The starting design was a nanobody (VHH) against a RanBD1 domain-containing protein from Oomycota.

Target sequence: SDSPDDDCVFDAEKAKVFEFKKDEKRWADKGLHPLKVLVNKDSKKARILVRNEIGKIVLNSSLYKGMSIKAHETKGKKTGVIVSLQVDGAMTQYLLKVNAAKVDEFTKALEKAAASS

Starting nanobody: EVQLQASGGGLVQAGGSLRLSCAASRSNVPIYAMGWYRQAPGKQRELVASIEDFDDTEYPDSVKGRFAISRDNAENTVYLQMNSLKPEDTAVYYCNTVAINGQEFWGQGTQVTVSS

Computed backbone of the complex, before any changes:
């Protein structure tokens, strides 16, 4: 595992990752990949980790206290969350879509992990 | 704005098959679902098939087992395979997309006519 010093507090086998491109006012599709929320066992700092099928980092960003975690709904169905994350020195919006059955668990894990950061 | 181009309609005899396709242009907003609806003269537009990001599909009982929706993730294209067609399947078939913000976009429609 690439996280021996971390507790995995949420795991989705498949998540669709979209990154908002502010200059183009569009959501860029970063693909369908496993997603984990990890909390360091010692520091309690938390992060979201997304790797593609060959292990390359798609998203690896720290959570922080006070971050906005907004459940996203389409036609009354929860489909994921919108978060702002620091990536390459800039705050960037991400839409992280997971199966509807996991959205509440995902939201709660993010809120708890962000509060401990 | 999403532009939708549907094709594959036509005249077919009862018991026959048709395959509809619908290509969606690139969207600035992620697409939540794609689907097919139909409208026969004097009737309301009704859902025929839909498909979501994680391959959840939905069909009304009237077509279940006879119609199959699928999509090509790389091309933003959705397909409707229609088998065992009946005269009551005669309608204009419309494809649509539903964006994550709930906005819907519709194609022009393609006529399917099933003769007895």
């Amino acid at each position: 595992s690439d996280s021996p010093d971390d507790d995995c507090v949420f795991d989705a086998e498949k998540a669709k990752v979209f990154e908002f491109k502010k200059d183009e006012k569009r959501w860029a599709d970063k693909g369908l990949h496993p997603l984990k929320v990890l909390v360091n066992k010692d520091s309690k700092k938390a992060r979201i980790l997304v790797r593609n099928e060959i292990g390359k980092i798609v998203l690896n960003s720290s959570l922080y206290k006070g971050m906005s975690i907004k459940a996203h709904e389409t036609k009354g169905k929860k489909t994921g969350v919108i978060v702002s994350l620091q990536v390459d020195g800039a705050m960037t919006q991400y839409l992280l879509k997971v199966n509807a059955a996991k959205v509440d668990e995902f939201t709660k894990a993010l809120e708890k992990a962000a509060a401990s950061s | 704005e999403v532009q939708l181009q549907a094709s594959g309609g036509g005249l077919v005899q009862a018991g026959g098959s048709l395959r509809l396709s619908c290509a969606a242009s690139r969207s600035n907003v992620p697409i939540y679902a794609m689907g097919w609806y139909r409208q026969a003269p004097g009737k309301q537009r009704e859902l025929v098939a839909s498909i979501e990001d994680f391959d959840d599909t939905e069909y009304p009982d009237s077509v279940k087992g006879r119609f199959a929706i699928s999509r090509d993730n790389a091309e933003n294209t959705v397909y409707l395979q229609m088998n065992s067609l009946k005269p009551e399947d005669t309608a204009v078939y419309y494809c649509n997309t539903v964006a994550i913000n709930g906005q819907e976009f519709w194609g022009q429609g393609t006529q399917v006519t099933v003769s007895s």

Numbering runs sequentially along each chain, not by an antibody scheme. All structures and effects here were computed and assessed at the interface, not measured.

All three CDRs met the target. In CDR1, P30 lay against target F18, W27 and L95. In CDR2, D53 paired with target K16 and K97, and F54 spread over the adjoining surface. In CDR3, I100 made backbone hydrogen bonds to target H72 and T74, and E104 paired with target K75.

## Candidate 1: E104R

E104R reversed the charge of the CDR3 glutamate that bridged to target K75. Judged against the starting design, it conferred diminished predicted binding. No reliable pose emerged, plausibly because attraction to the lysine had become repulsion. The change was dropped.

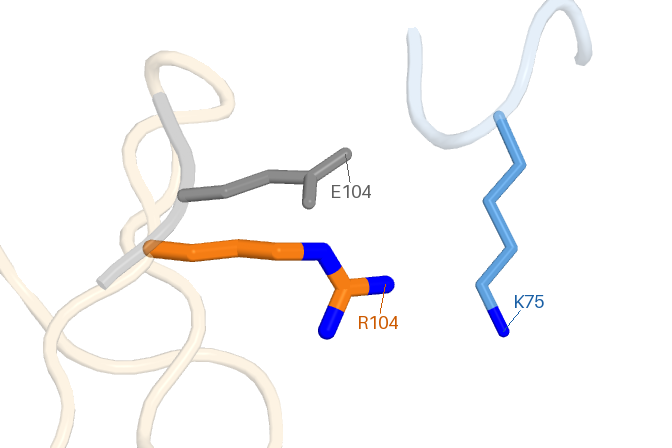
E104R beside target K75, with the old side chain gray, the new one orange and target residues blue. Only one of the repeated predictions is pictured each time, with dashes for its possible hydrogen bonds; a bond that most other predictions lack is treated as absent in the text.

## Candidate 2: F54S and E104Y

F54S removed a ring touching target K14, K16, L32, K97, V98 and N99, while E104Y removed the acid facing target K75. Against the parent sequence, the pair likely lost on binding and was discarded. The pose was uncertain; lost packing, lost charge pairing or both could have been responsible.

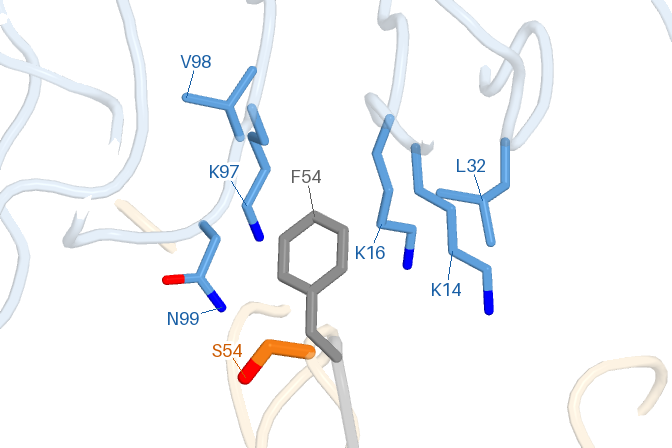
F54S laid onto the earlier pose, near target K14, K16, L32 and V98.

## Candidate 3: G102H

G102H added a side chain where CDR3 grazed target T74 and K75. The predicted binding outcome, compared with the parent sequence, was a loss. The nanobody could not be placed confidently, perhaps because the loop needed glycine's small size or flexibility. Glycine stayed.

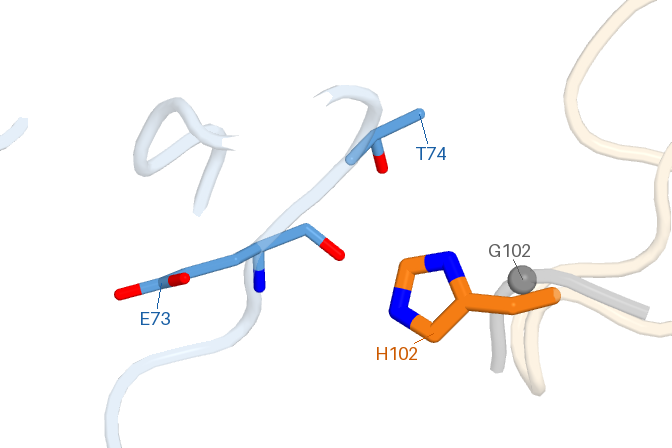
G102H beside target E73 and T74.

## Candidate 4: P30N

P30N replaced the CDR1 proline resting on target F18, W27 and L95. Judged against the parent sequence, it conferred improved predicted binding and was adopted. N30 still touched target F18 and hydrogen-bonded to the backbone of target W27, while binder N28 lost its own bond there. The new side-chain anchor apparently outweighed the lost contacts.

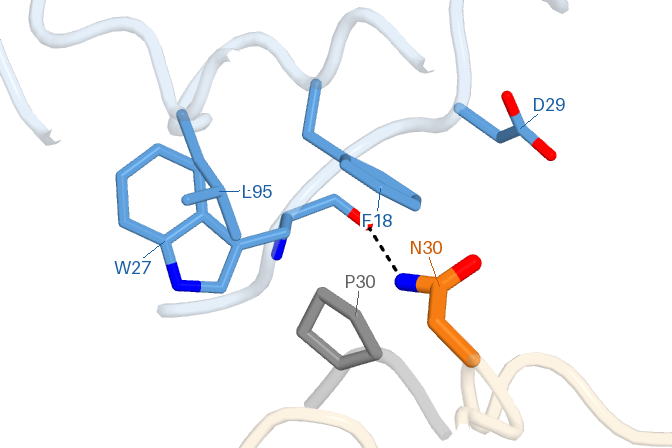
P30N among target F18, W27, D29 and L95.

## Candidate 5: D53E and I100H

D53E lengthened the acid bridging target K16 and K97. I100H replaced a residue that touched target F18 and W27 and made backbone bonds to target H72 and T74. Against the parent sequence, the pair likely lost heavily on binding and was dropped. With no dependable pose, misplaced charge and disturbed packing both remained possible causes.

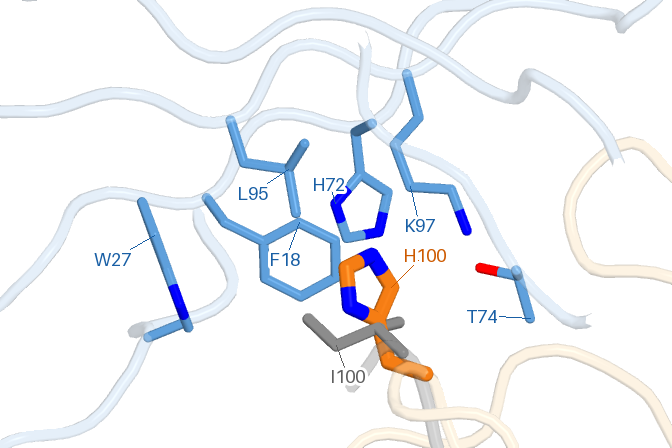
I100H near target F18, W27, H72 and T74.

## Candidate 6: Y32H and E104D

Y32H shrank the CDR1 ring lying on target T74 and T79, and E104D shortened the acid paired with target K75. Relative to the parent sequence, the modelled binding outcome was a gain, and both were kept. Those contacts survived, H32 added a hydrogen bond to target K97, and binder G102 gained a backbone bond to target K75. Either new bond may have helped.

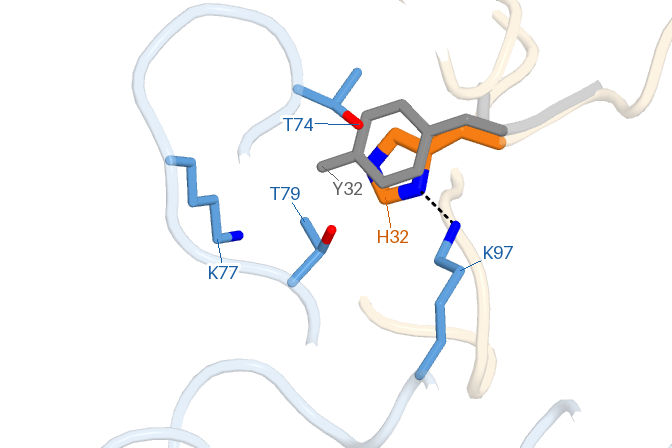
Y32H among target T74, K77, T79 and K97.

## Candidate 7: D53W

D53W put a bulky ring in place of the aspartate bridging target K16 and K97. Judged against the parent sequence, it conferred greatly diminished predicted binding. Tryptophan leaned on target K16 but formed neither salt bridge, suggesting that packing could not substitute for charge here. Aspartate stayed.

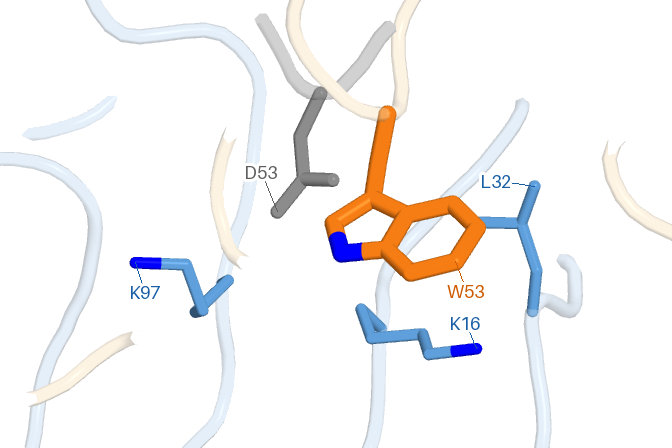
D53W beside target K16, L32 and K97.

## Candidate 8: F54L, V98T and N101F

F54L replaced the ring spanning target K14 to K16, L32 and K97 to N99. In CDR3, V98T altered a residue against target K75, and N101F one without a steady partner. Against the parent sequence, the trio likely won on binding and was carried forward.

F101 reached target W27, H72 and I82, while T98 stayed on target K75. L54 touched target L32 and V98 and made a backbone bond to target K14, though binder D53 lost its bridge to target K16. The new aromatic packing was a plausible contributor, but was not tested alone.

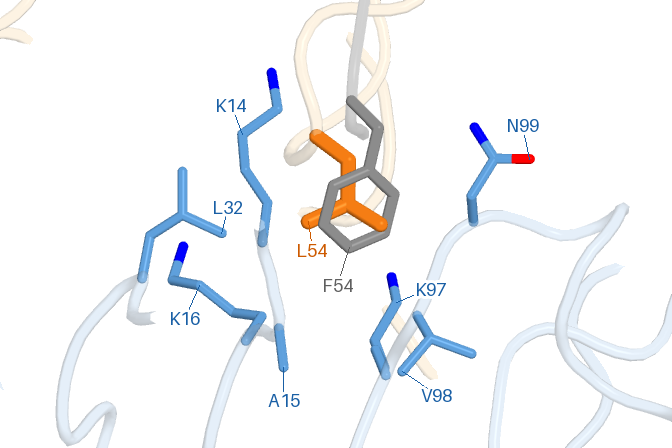
F54L near target K14, K16, L32 and V98.

## Candidate 9: N28S and G102D

N28S changed a CDR1 residue by then without stable contacts, and G102D replaced the glycine skimming target T74 and K75. The computed binding outcome, compared with the parent sequence, was a loss, so neither was kept. S28 stayed unengaged, while D102 touched target T74 and bonded to the backbone of target K75. These added contacts did not explain the decline.

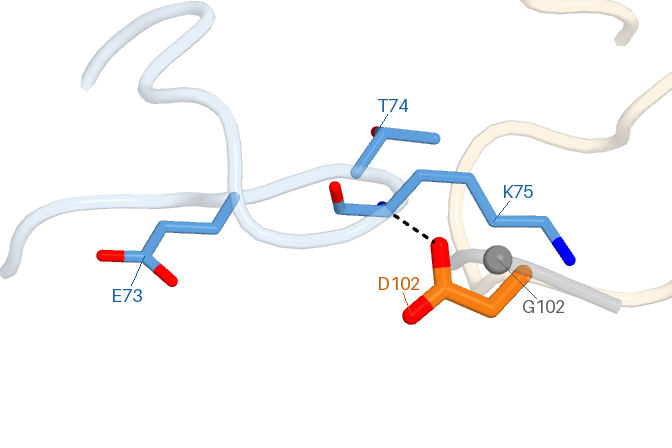
G102D beside target E73, T74 and K75.

## Candidate 10: N30P and G102D

N30P restored proline where asparagine held target F18 and W27, and G102D again replaced the glycine near target T74 and K75. Judged against the parent sequence, the pair conferred weaker predicted binding and was set aside. P30 touched both target rings, and D102 hydrogen-bonded to target K75. Losing the bond to target W27, or glycine's flexibility, may have outweighed the contacts gained.

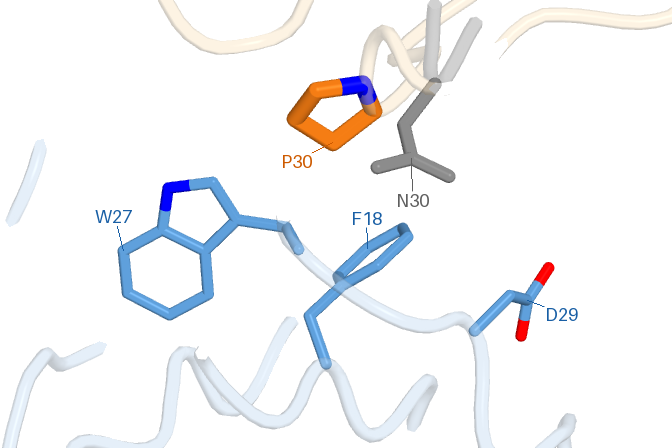
N30P beside target F18, W27 and D29.

## Candidate 11: N30Q and F101V

N30Q lengthened the amide bonded to target W27, and F101V removed the ring lying on target W27, H72 and I82. Against the parent sequence, this candidate likely lost on binding by a wide margin and was dropped. No trustworthy pose emerged; both holds on target W27 may have loosened together.

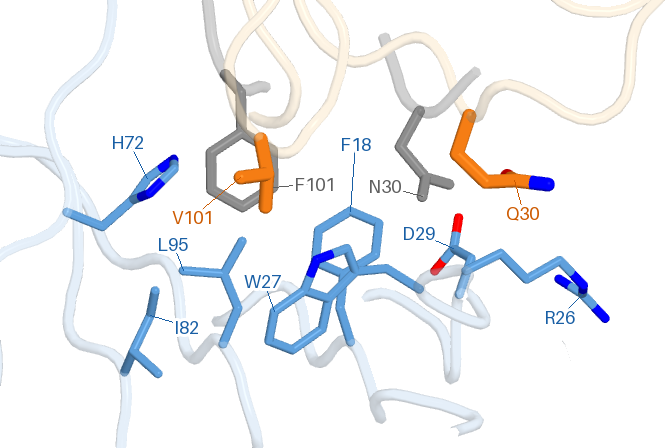
N30Q and F101V near target F18, W27, H72 and I82.

## Candidate 12: H32Q and D56L

H32Q replaced the histidine touching target T74 and bonded to target K97. D56L removed a CDR2 acid bonded to target N99. Compared with the parent sequence, the predicted binding outcome was a large loss, and neither was retained. Q32 bonded to both of histidine's partners, L56 only brushed target N99, and binder T98 left target K75. Losing the ring or exposing a leucine may have hurt, but the contacts did not explain so large a drop.

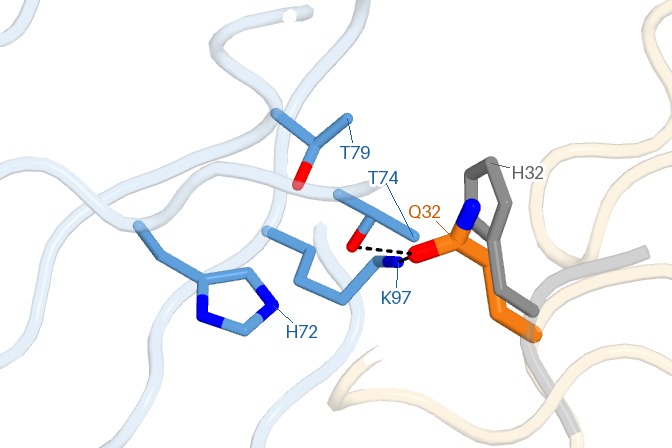
H32Q among target H72, T74, T79 and K97.

## Candidate 13: A99S and I100D

A99S changed a CDR3 alanine grazing target T74. I100D put a charge where isoleucine touched target F18 and L95 and made backbone bonds to target H72 and T74. Judged against the parent sequence, the pair conferred essentially no change in predicted binding and was not adopted. The pose shifted, leaving S99 free and D100 against target W27. New salt bridges from binder D53 and D56 to target K16 and K77, respectively, may have offset the lost contacts.

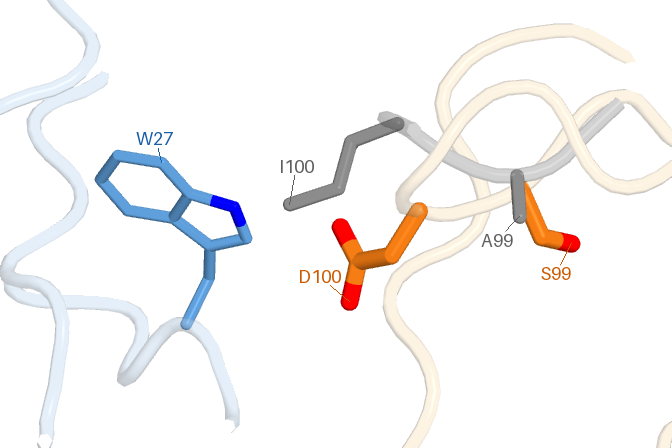
I100D and A99S near target W27, with the old binder laid onto the new pose.

## Candidate 14: E52D and D56S

E52D shortened a CDR2 acid scarcely reaching target K77, and D56S replaced the aspartate bonded to target N99. Against the parent sequence, the pair likely won on binding and was carried forward. D52 had no steady partner and S56 only skimmed target N99, so direct contacts left the gain unexplained.

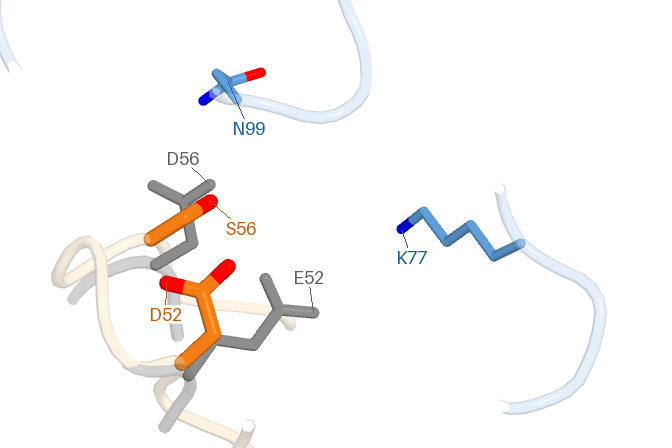
D56S and E52D near target K77 and N99.

## Candidate 15: L54F, T98I and F101N

L54F enlarged the leucine on target A15, K16 and V98, T98I altered the contact with target K75, and F101N removed the ring on target W27 and H72. Relative to the parent sequence, the modelled binding outcome was a loss, and all three were dropped. F54 covered more of the target and I98 kept its lysine contact, but N101 held nothing steadily. Broader CDR2 packing apparently could not make up for the missing CDR3 ring.

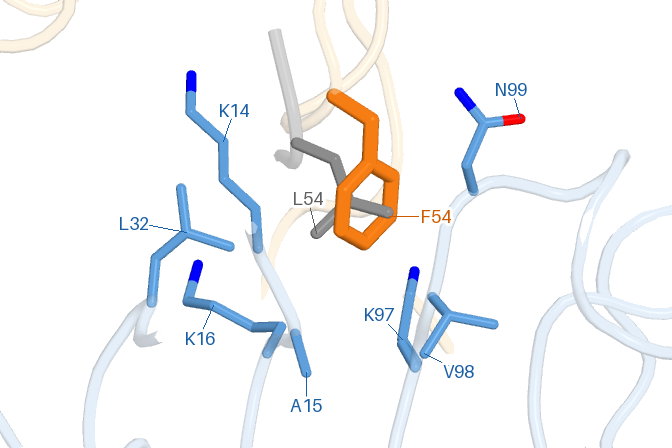
L54F near target K14, A15, L32 and V98.

## Candidate 16: N30I and F101L

N30I replaced the amide touching target F18 and bonded to target W27, while F101L replaced the ring on target W27 and H72. Judged against the parent sequence, the pair conferred much weaker predicted binding and was discarded. I30 touched target F18 and W27 without the hydrogen bond, and L101 found no stable contact. Aliphatic side chains seemed a poor substitute at one or both positions.

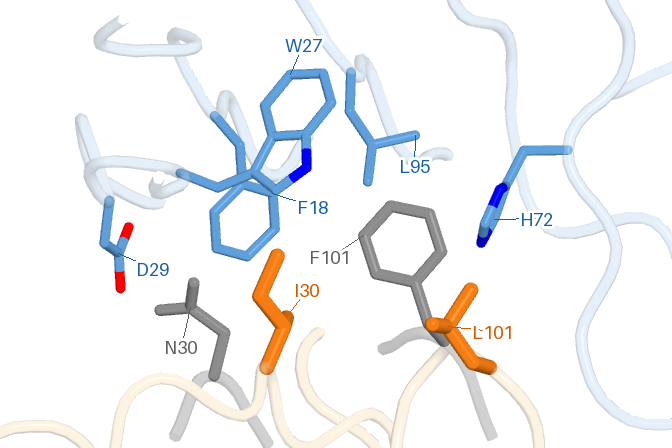
N30I and F101L near target F18, W27 and H72.

## The final design and what the predictions favored

Candidate 14 was the best overall, with far better predicted binding than the start and a confidently modelled interface. It carried P30N, Y32H, E52D, F54L, D56S, V98T, N101F and E104D.

Final nanobody: EVQLQASGGGLVQAGGSLRLSCAASRSNVNIHAMGWYRQAPGKQRELVASIDDLDSTEYPDSVKGRFAISRDNAENTVYLQMNSLKPEDTAVYYCNTTAIFGQDFWGQGTQVTVSS

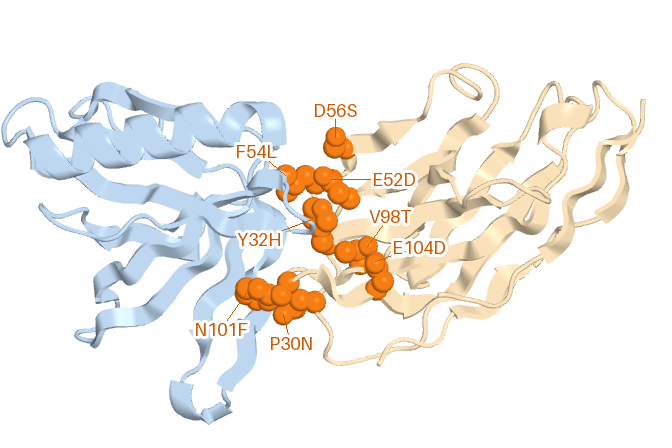
The final complex, with the target pale blue, the binder pale orange and side chains differing from the start as orange spheres.

The predictions favored acids facing the target's lysines: binder D53, D55 and D104 paired with target K97, K14 and K75, respectively. Around the target's aromatic patch, they favored asparagine at binder position 30 to bond with the backbone of target W27, and phenylalanine at 101 to lie on target W27 and H72. Binder H32 bonded to target K97, while binder L54, T98 and I100 supplied packing, with I100 adding backbone bonds. Most retained changes arrived in groups, so their individual worth remained uncertain.

The predictions argued most directly against arginine at binder position 104, tryptophan at 53 and replacing glycine at 102. Combinations that gave up binder N30, H32 or F101 also fared worse, even when they added contacts elsewhere.